# Variants of a minibinder against protease synthase and sporulation protein PAI 2

The target was protease synthase and sporulation protein PAI 2, from Pseudomonadota.

Target sequence: MLQAHVARNNPLWHEVAQGSEVLVIFRAQDAYISPQWYPSKQDFHQQVPTWNYRVVHAFGRVTFHDDAQYVRRVVAKLTKSHEATQPTPWKMTDSPKEYIDAMLKKIVGVEIEITRLVGKFKLGQDEEARDIRGAGDALVSRNERGIGLAMLECADNKDI

Starting binder sequence: VFMSSAEAVVVREDEEDTDDTPAARTRRTYRRSLRAMRSDSEGALSSEAALRAALREWMAETTGNGDPNVGQGIIVVETEAPGEYRAVAVEVLL

All structures and binding effects described here were predicted by computer, and none was measured at the bench.

## The binder's loops and helices

The first candidate carried Ser4Leu/Ala6Asp/Gly43Trp/Arg86Ala. In the starting binder, Arg86 formed a salt bridge with target Glu15, while the three loop residues only grazed the target: Ser4 at His5 and Ala7, Ala6 at Asn10, and Gly43 at Phe121 and Gln125. Where these edits were made, predicted affinity was preserved. Trp43 rested against target Gln125, Leu4 and Asp6 found little to hold, and the salt bridge was gone, suggesting that it was dispensable or its loss offset. The starting design remained the current lead.

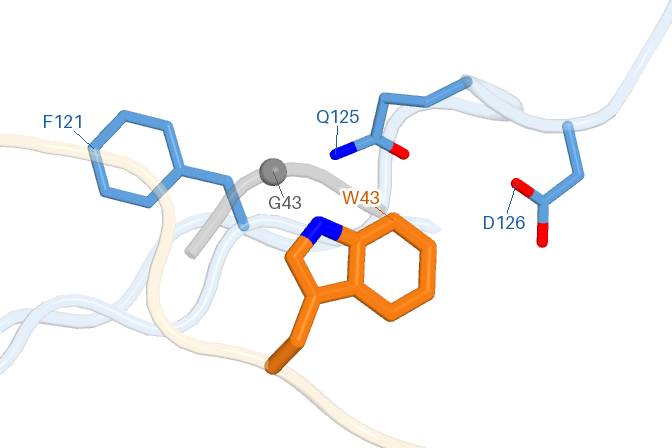
Gly43Trp near target Phe121, Gln125 and Asp126, with the old binder overlaid on the new pose, the old side chain gray, the new one orange and target residues blue. The close-ups each come from a single predicted structure, whose polar contacts are dashed; the text goes by what most predictions agree on, which may be fewer bonds.

Next came Met3Gln/Arg32Lys/Ser39Thr/Glu91Asp. Met3 had brushed target His5, Arg32 had paired with target Asp30, and the Ser39 backbone had hydrogen-bonded to target Lys120. Glu91 had lain against target Leu78 and His82, hydrogen-bonding to the latter. In silico, the set did not appreciably alter affinity. Thr39 lost its hydrogen bond, but Lys32 kept the salt bridge and Asp91 the bond to the histidine, probably because both retained their charge.

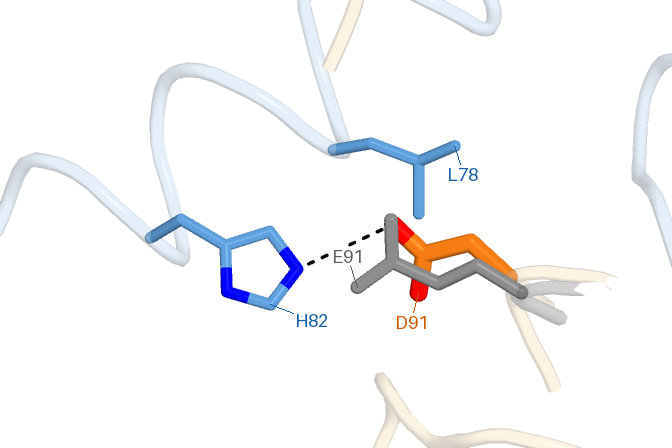
Glu91Asp beside target Leu78 and His82.

In Met3Ser/Glu42Lys/Ala54Leu/Leu55Asp, Met3 changed along with Glu42, which sat near the like-charged target Asp126. In the second helix, Ala54 had touched target Phe121, and Leu55 target Phe26 and Val56. Carrying these edits, the binder was predicted to bind like the current lead. Asp55 made no lasting contact, while Leu54 reached target Phe26 and Leu117. The new leucine, or relief of the charge repulsion, may have compensated for the lost one.

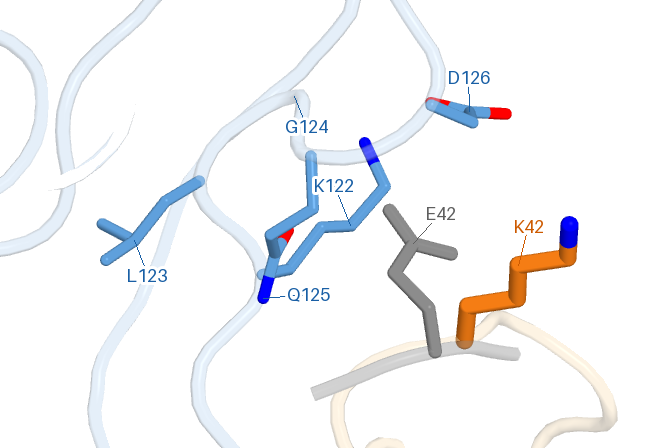
Glu42Lys beside the target stretch from Lys122 to Asp126.

Arg52Lys changed a second-helix residue that leaned on target Leu117. Once it was introduced, the modelled binder became neither tighter nor weaker. Lysine leaned on the same leucine, so the contact apparently did not need arginine's guanidinium group.

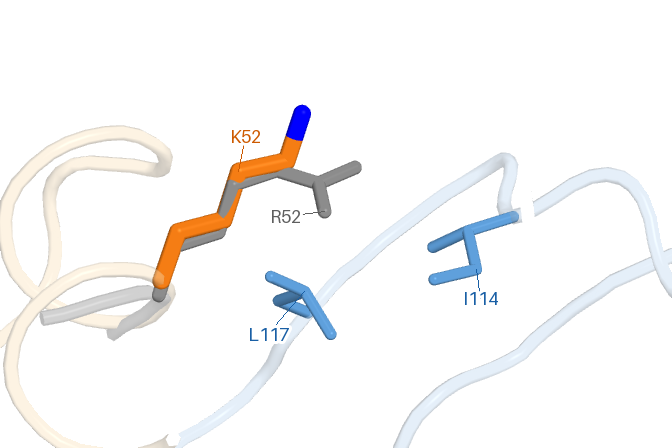
Arg52Lys with target Ile114 and Leu117.

Met3Tyr/Gly43Trp/Leu45His/Val92His revisited the lightly engaged Met3 and Gly43, and also replaced Leu45, on target Phe121, and Val92, on target Leu2. This variant kept its predicted affinity. Tyr3 reached target Met103, Trp43 lay across target Tyr53, Lys120 and Phe121, and His92 added target Phe26. However, His45 largely disengaged and binder Met59 left target Phe26, so gains and losses may have cancelled.

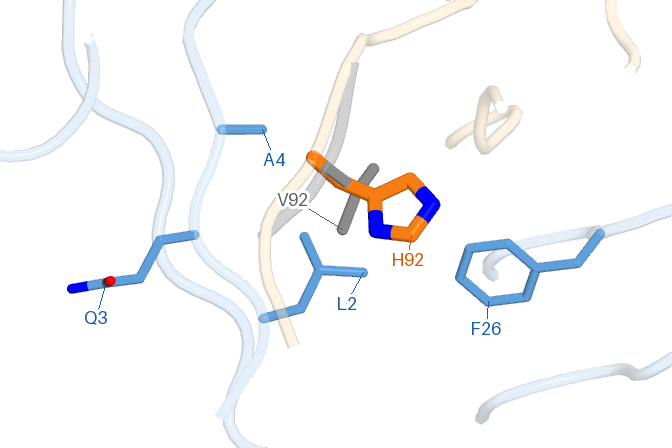
Val92His among target Leu2, Gln3, Ala4 and Phe26.

## The paired strands and the second helix

Met3Asp/Val70Thr/Val76Ile/Arg86Leu combined another Met3 replacement with three strand edits. Val70 had touched target Leu78, Val76 had contacted target Leu23 and Ile25, and Arg86 had paired with target Glu15. With these edits made, computed affinity held steady. Thr70 added a hydrogen bond to target Ser81, Ile76 kept the backbone pairing with target Leu23, and Leu86 settled against target Pro11. Again, the salt bridge seemed replaceable.

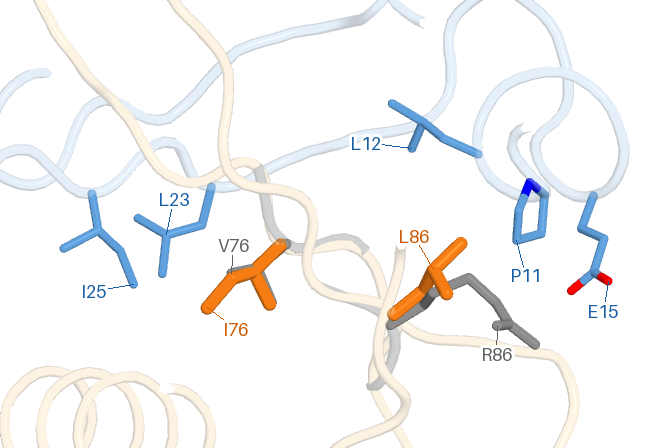
Val76Ile and Arg86Leu with target Pro11, Leu12, Glu15, Leu23 and Ile25.

Arg52Leu removed the charge from the residue resting on target Leu117. In the calculations, it left affinity about where it was. Leucine maintained the contact, as lysine had, which suggested that a stretch of aliphatic carbon was sufficient here.

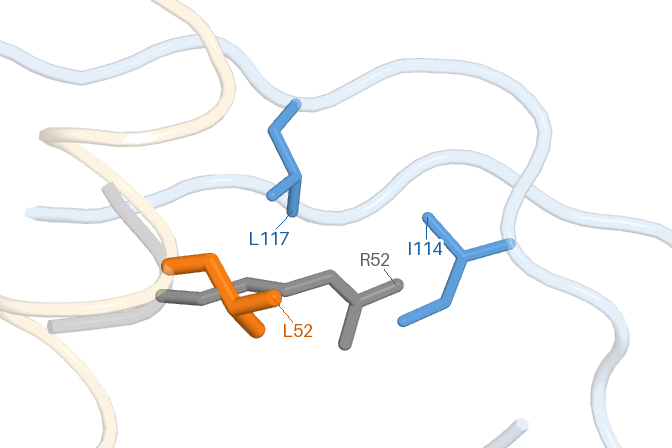
Arg52Leu with target Ile114 and Leu117.

Trp58Val, still made on the starting design, changed a second-helix residue lying against target Phe26, Ala28 and Arg54. Carrying it, the binder was predicted to bind better than the current lead, and this candidate took its place. Valine kept those partners and added target Arg27 and Phe121. Binder Glu57 also gained a salt bridge to target Arg54, and binder Leu45 reached target Gly119. When a smaller residue touches more, crowding is a likely explanation: the indole may have held the helix away from the target.

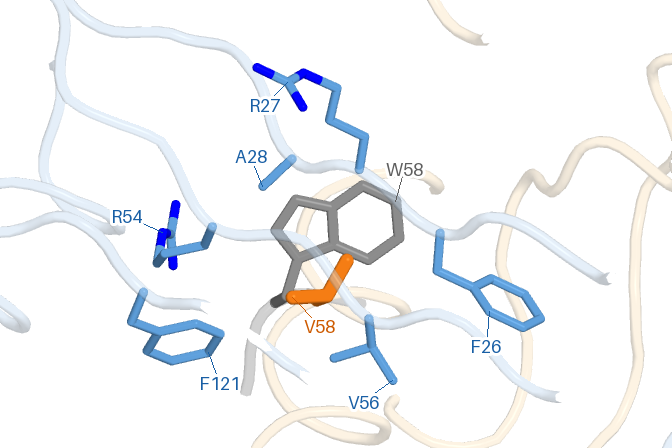
Trp58Val among target Phe26, Arg27, Ala28, Arg54, Val56 and Phe121.

## The binder's sheet and its neighbours

Glu42Ala/Val76Ala/Glu91Asn/Leu93Thr was built on the Val58 design. There, Glu42 touched target Lys122 near Asp126, and Val76 covered target Leu23 and Ile25. Glu91 met target Leu78 and His82, and Leu93 met target Gln3, Val74, Lys77 and Leu78. With the edits introduced, predicted binding was neither tighter nor weaker. Ala76 lost its side-chain contacts, Asn91 lost target His82 and Thr93 lost target Val74. The backbone hydrogen bonds at binder positions 76 and 93 survived, which, together with removal of the repulsion at 42, might explain the tolerance.

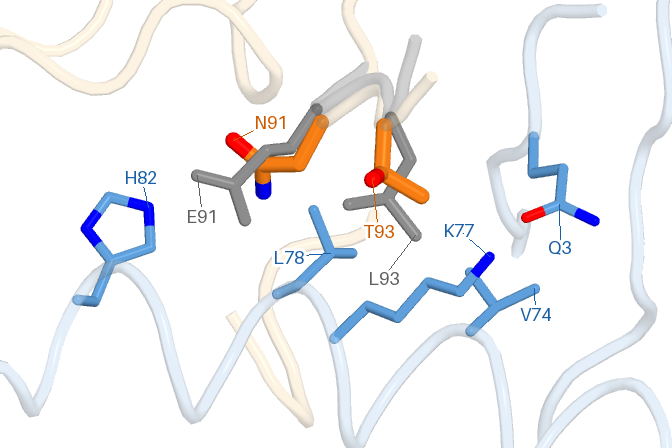
Leu93Thr and Glu91Asn with target Gln3, Val74, Lys77, Leu78 and His82.

The next candidate was Tyr30Val/Val70Glu/Val76Ala/Val77Ala. Tyr30 had rested on target Ile25, Val70 on target Leu78 and Ser81, Val76 on target Leu23 and Ile25, and Val77 on target Val16 and Val22. This variant gained predicted affinity and became the current lead, with all four edits carried forward. Glu70 stayed against target Leu78 while hydrogen-bonding to target Ser81 and His82. Val30 still reached target Ile25, and both alanines gave up packing. Glutamate plausibly suited a helix face offering a leucine beside polar groups, but it was never tried alone and could not be given the credit.

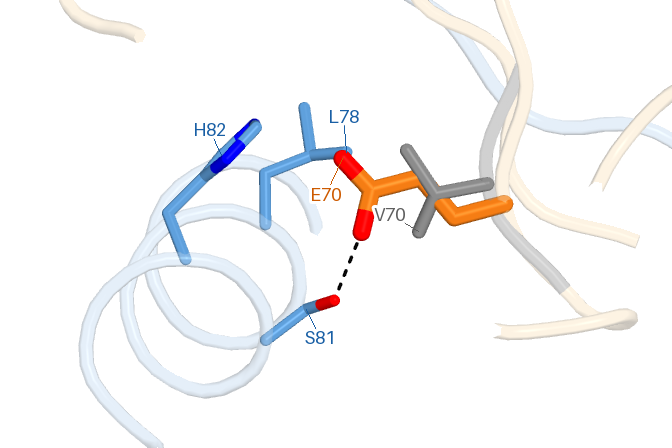
Val70Glu facing target Leu78, Ser81 and His82.

Leu34Asn/Ser41Glu/Glu61Leu/Ile75Tyr followed. Leu34 had skimmed target Leu23 and His57, and Ser41 target Tyr53 and Lys120. Glu61 had touched target Ala28 and Gly146 and paired with target Arg54, while Ile75 sat on target Val22 and Ile112. Where these edits were made, modelled affinity was preserved. Glu41 hydrogen-bonded to target Tyr53, and Tyr75 extended to target Leu12. These additions may have been offset at target Arg54, which lost its salt bridges to binder positions 57 and 61.

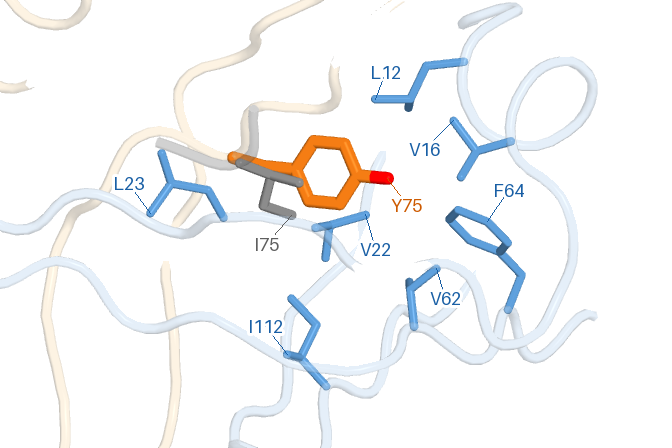
Ile75Tyr among target residues including Leu12, Val16, Val22 and Ile112.

Arg86Thr changed only the arginine that lay against target Glu15 and formed a salt bridge with it. In silico, affinity was essentially unaltered. Threonine hydrogen-bonded to the same glutamate. Taken with the alanine and leucine variants, this suggested that position 86 did not need a positive charge.

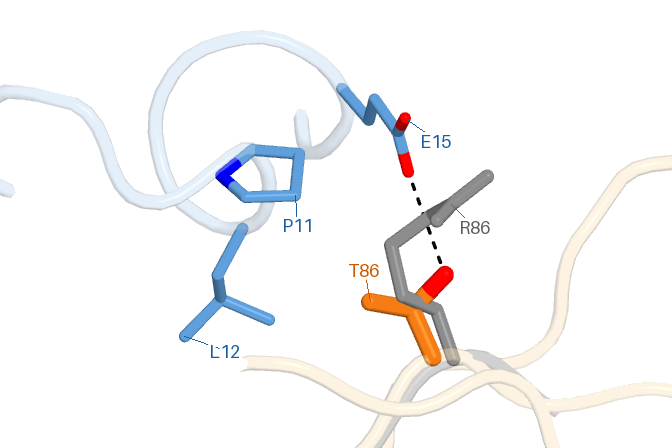
Arg86Thr near target Pro11, Leu12 and Glu15.

Ala76Val restored the starting residue where alanine made only a backbone hydrogen bond with target Leu23. Carrying it, the binder was expected to bind like the current lead, so Ala76 stayed. Valine again covered target Leu23 and Ile25, although binder Glu70 lost its bond to target His82. Val76Ala was therefore unlikely to have driven the earlier gain, and backbone pairing probably mattered more here than the side chain.

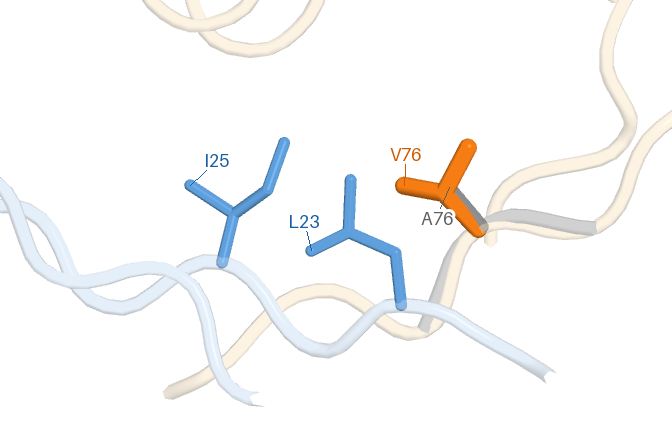
Ala76Val beside target Leu23 and Ile25.

## The terminal segments of the binder

Glu7Asn altered a residue in the N-terminal loop that only brushed target Asn10. Once it was introduced, the computed binder was neither tighter nor weaker. Asn7 made a backbone hydrogen bond to target Asn10, and binder Ser4 and Ser5 gained hydrogen bonds to target His5 and Ala7, respectively. Such bonds may have done little more than replace bonds to water.

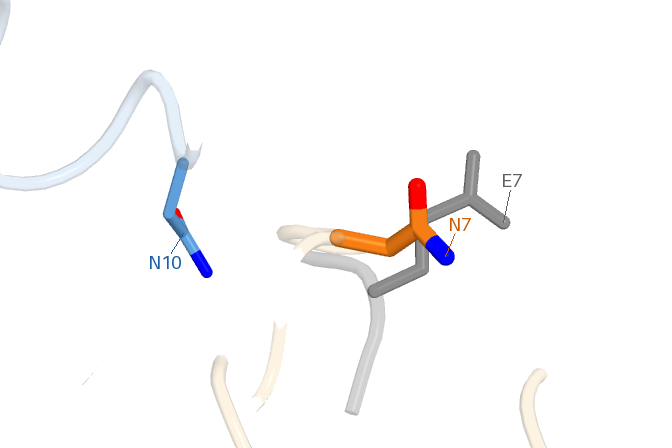
Glu7Asn beside target Asn10.

Leu94Tyr replaced the C-terminal residue, which lay on target Leu2. The variant kept its predicted affinity. Tyrosine retained that contact and reached target Ile114, while elsewhere binder Arg32 lost its salt bridge to target Asp30. Extra packing at a chain end, which tends to be mobile, may have been worth little.

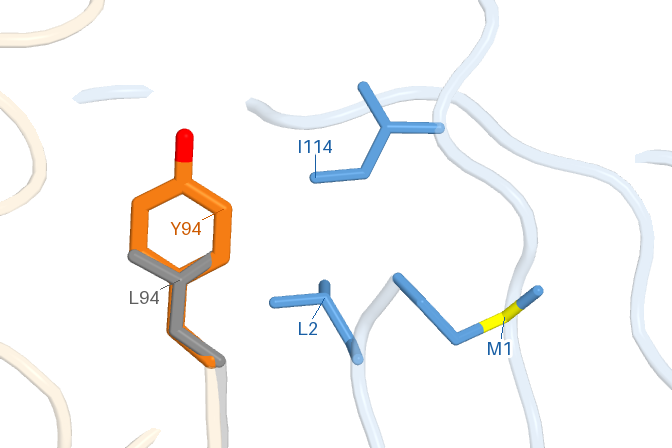
Leu94Tyr with target Met1, Leu2 and Ile114.

Val1Ala/Thr62Ile/Asn65Tyr/Val88Pro spanned several regions. Val1 had nestled against target Val75, Leu78 and His82, with its backbone bonded to target His5, and Asn65 had hydrogen-bonded to target Ser81. Thr62 had grazed target Arg27 and Ala28, and Val88 target Val6, Asn10 and Leu12. Where these edits were made, predicted affinity fell steeply, and none was kept. Ala1 and Pro88 made no stable contact, and Tyr65 lost the hydrogen bond, although Ile62 reached target Phe26. The unedited binder Phe2 also came away from target Met92, Ile100 and Met103. Release of the N-terminus was a plausible cause, but proline lacks an amide hydrogen and could have disturbed the third strand, so no single edit could be blamed.

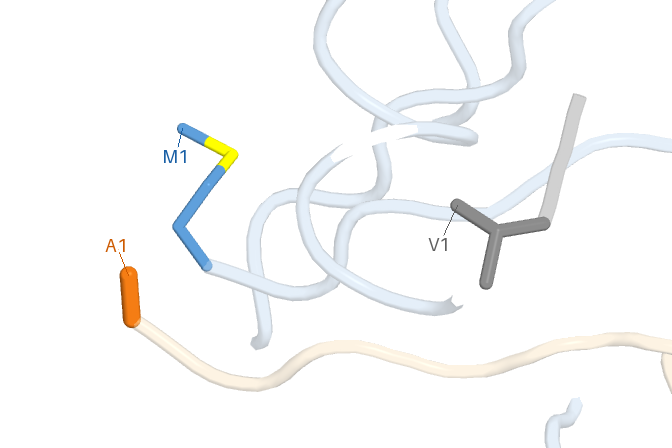
Val1Ala and target Met1, with the old binder overlaid on the new pose.

## The interface as a whole

The best design overall carried Tyr30Val/Trp58Val/Val70Glu/Val76Ala/Val77Ala and was predicted to bind far better than the start.

Final binder sequence: VFMSSAEAVVVREDEEDTDDTPAARTRRTVRRSLRAMRSDSEGALSSEAALRAALREVMAETTGNGDPNEGQGIIAAETEAPGEYRAVAVEVLL

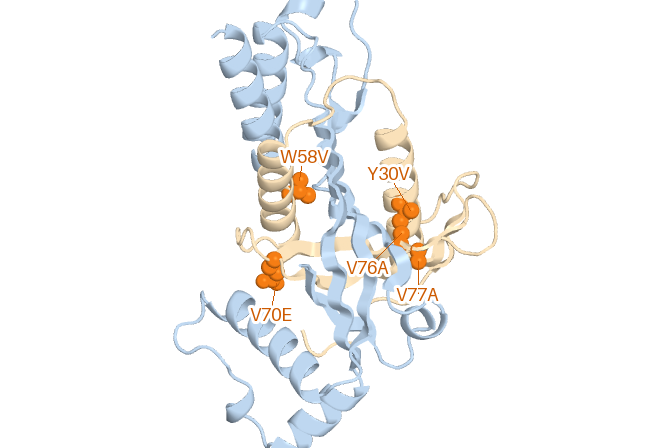
The final complex, with the target pale blue, the binder pale orange and side chains that differ from the start as orange spheres.

The predictions most clearly favored a compact hydrophobic residue at binder position 58, with valine preferred to tryptophan against target Phe26, Ala28, Arg54 and Phe121. They also favored a combination in which Glu70 hydrogen-bonded to target Ser81 and His82, alongside smaller residues at binder positions 30 and 77. In the best model, hydrophobic Val1 and aromatic Phe2 occupied the target surface around Val75, Trp90 and Met103, and binder Met37, Leu45, Leu51 and Leu55 covered the target strand from Leu117 to Phe121. Binder positions 74, 76 and 93 paired through their backbones with target Ile25, Leu23 and Gln3.

Binder positions 3, 52, 76 and 86 accepted varied side chains, and extra peripheral contacts brought no clear predicted benefit. The predictions argued against tryptophan's bulk at 58 and, less certainly because the edits came together, against trimming Val1, enlarging residues 62 and 65, or putting proline in the third strand.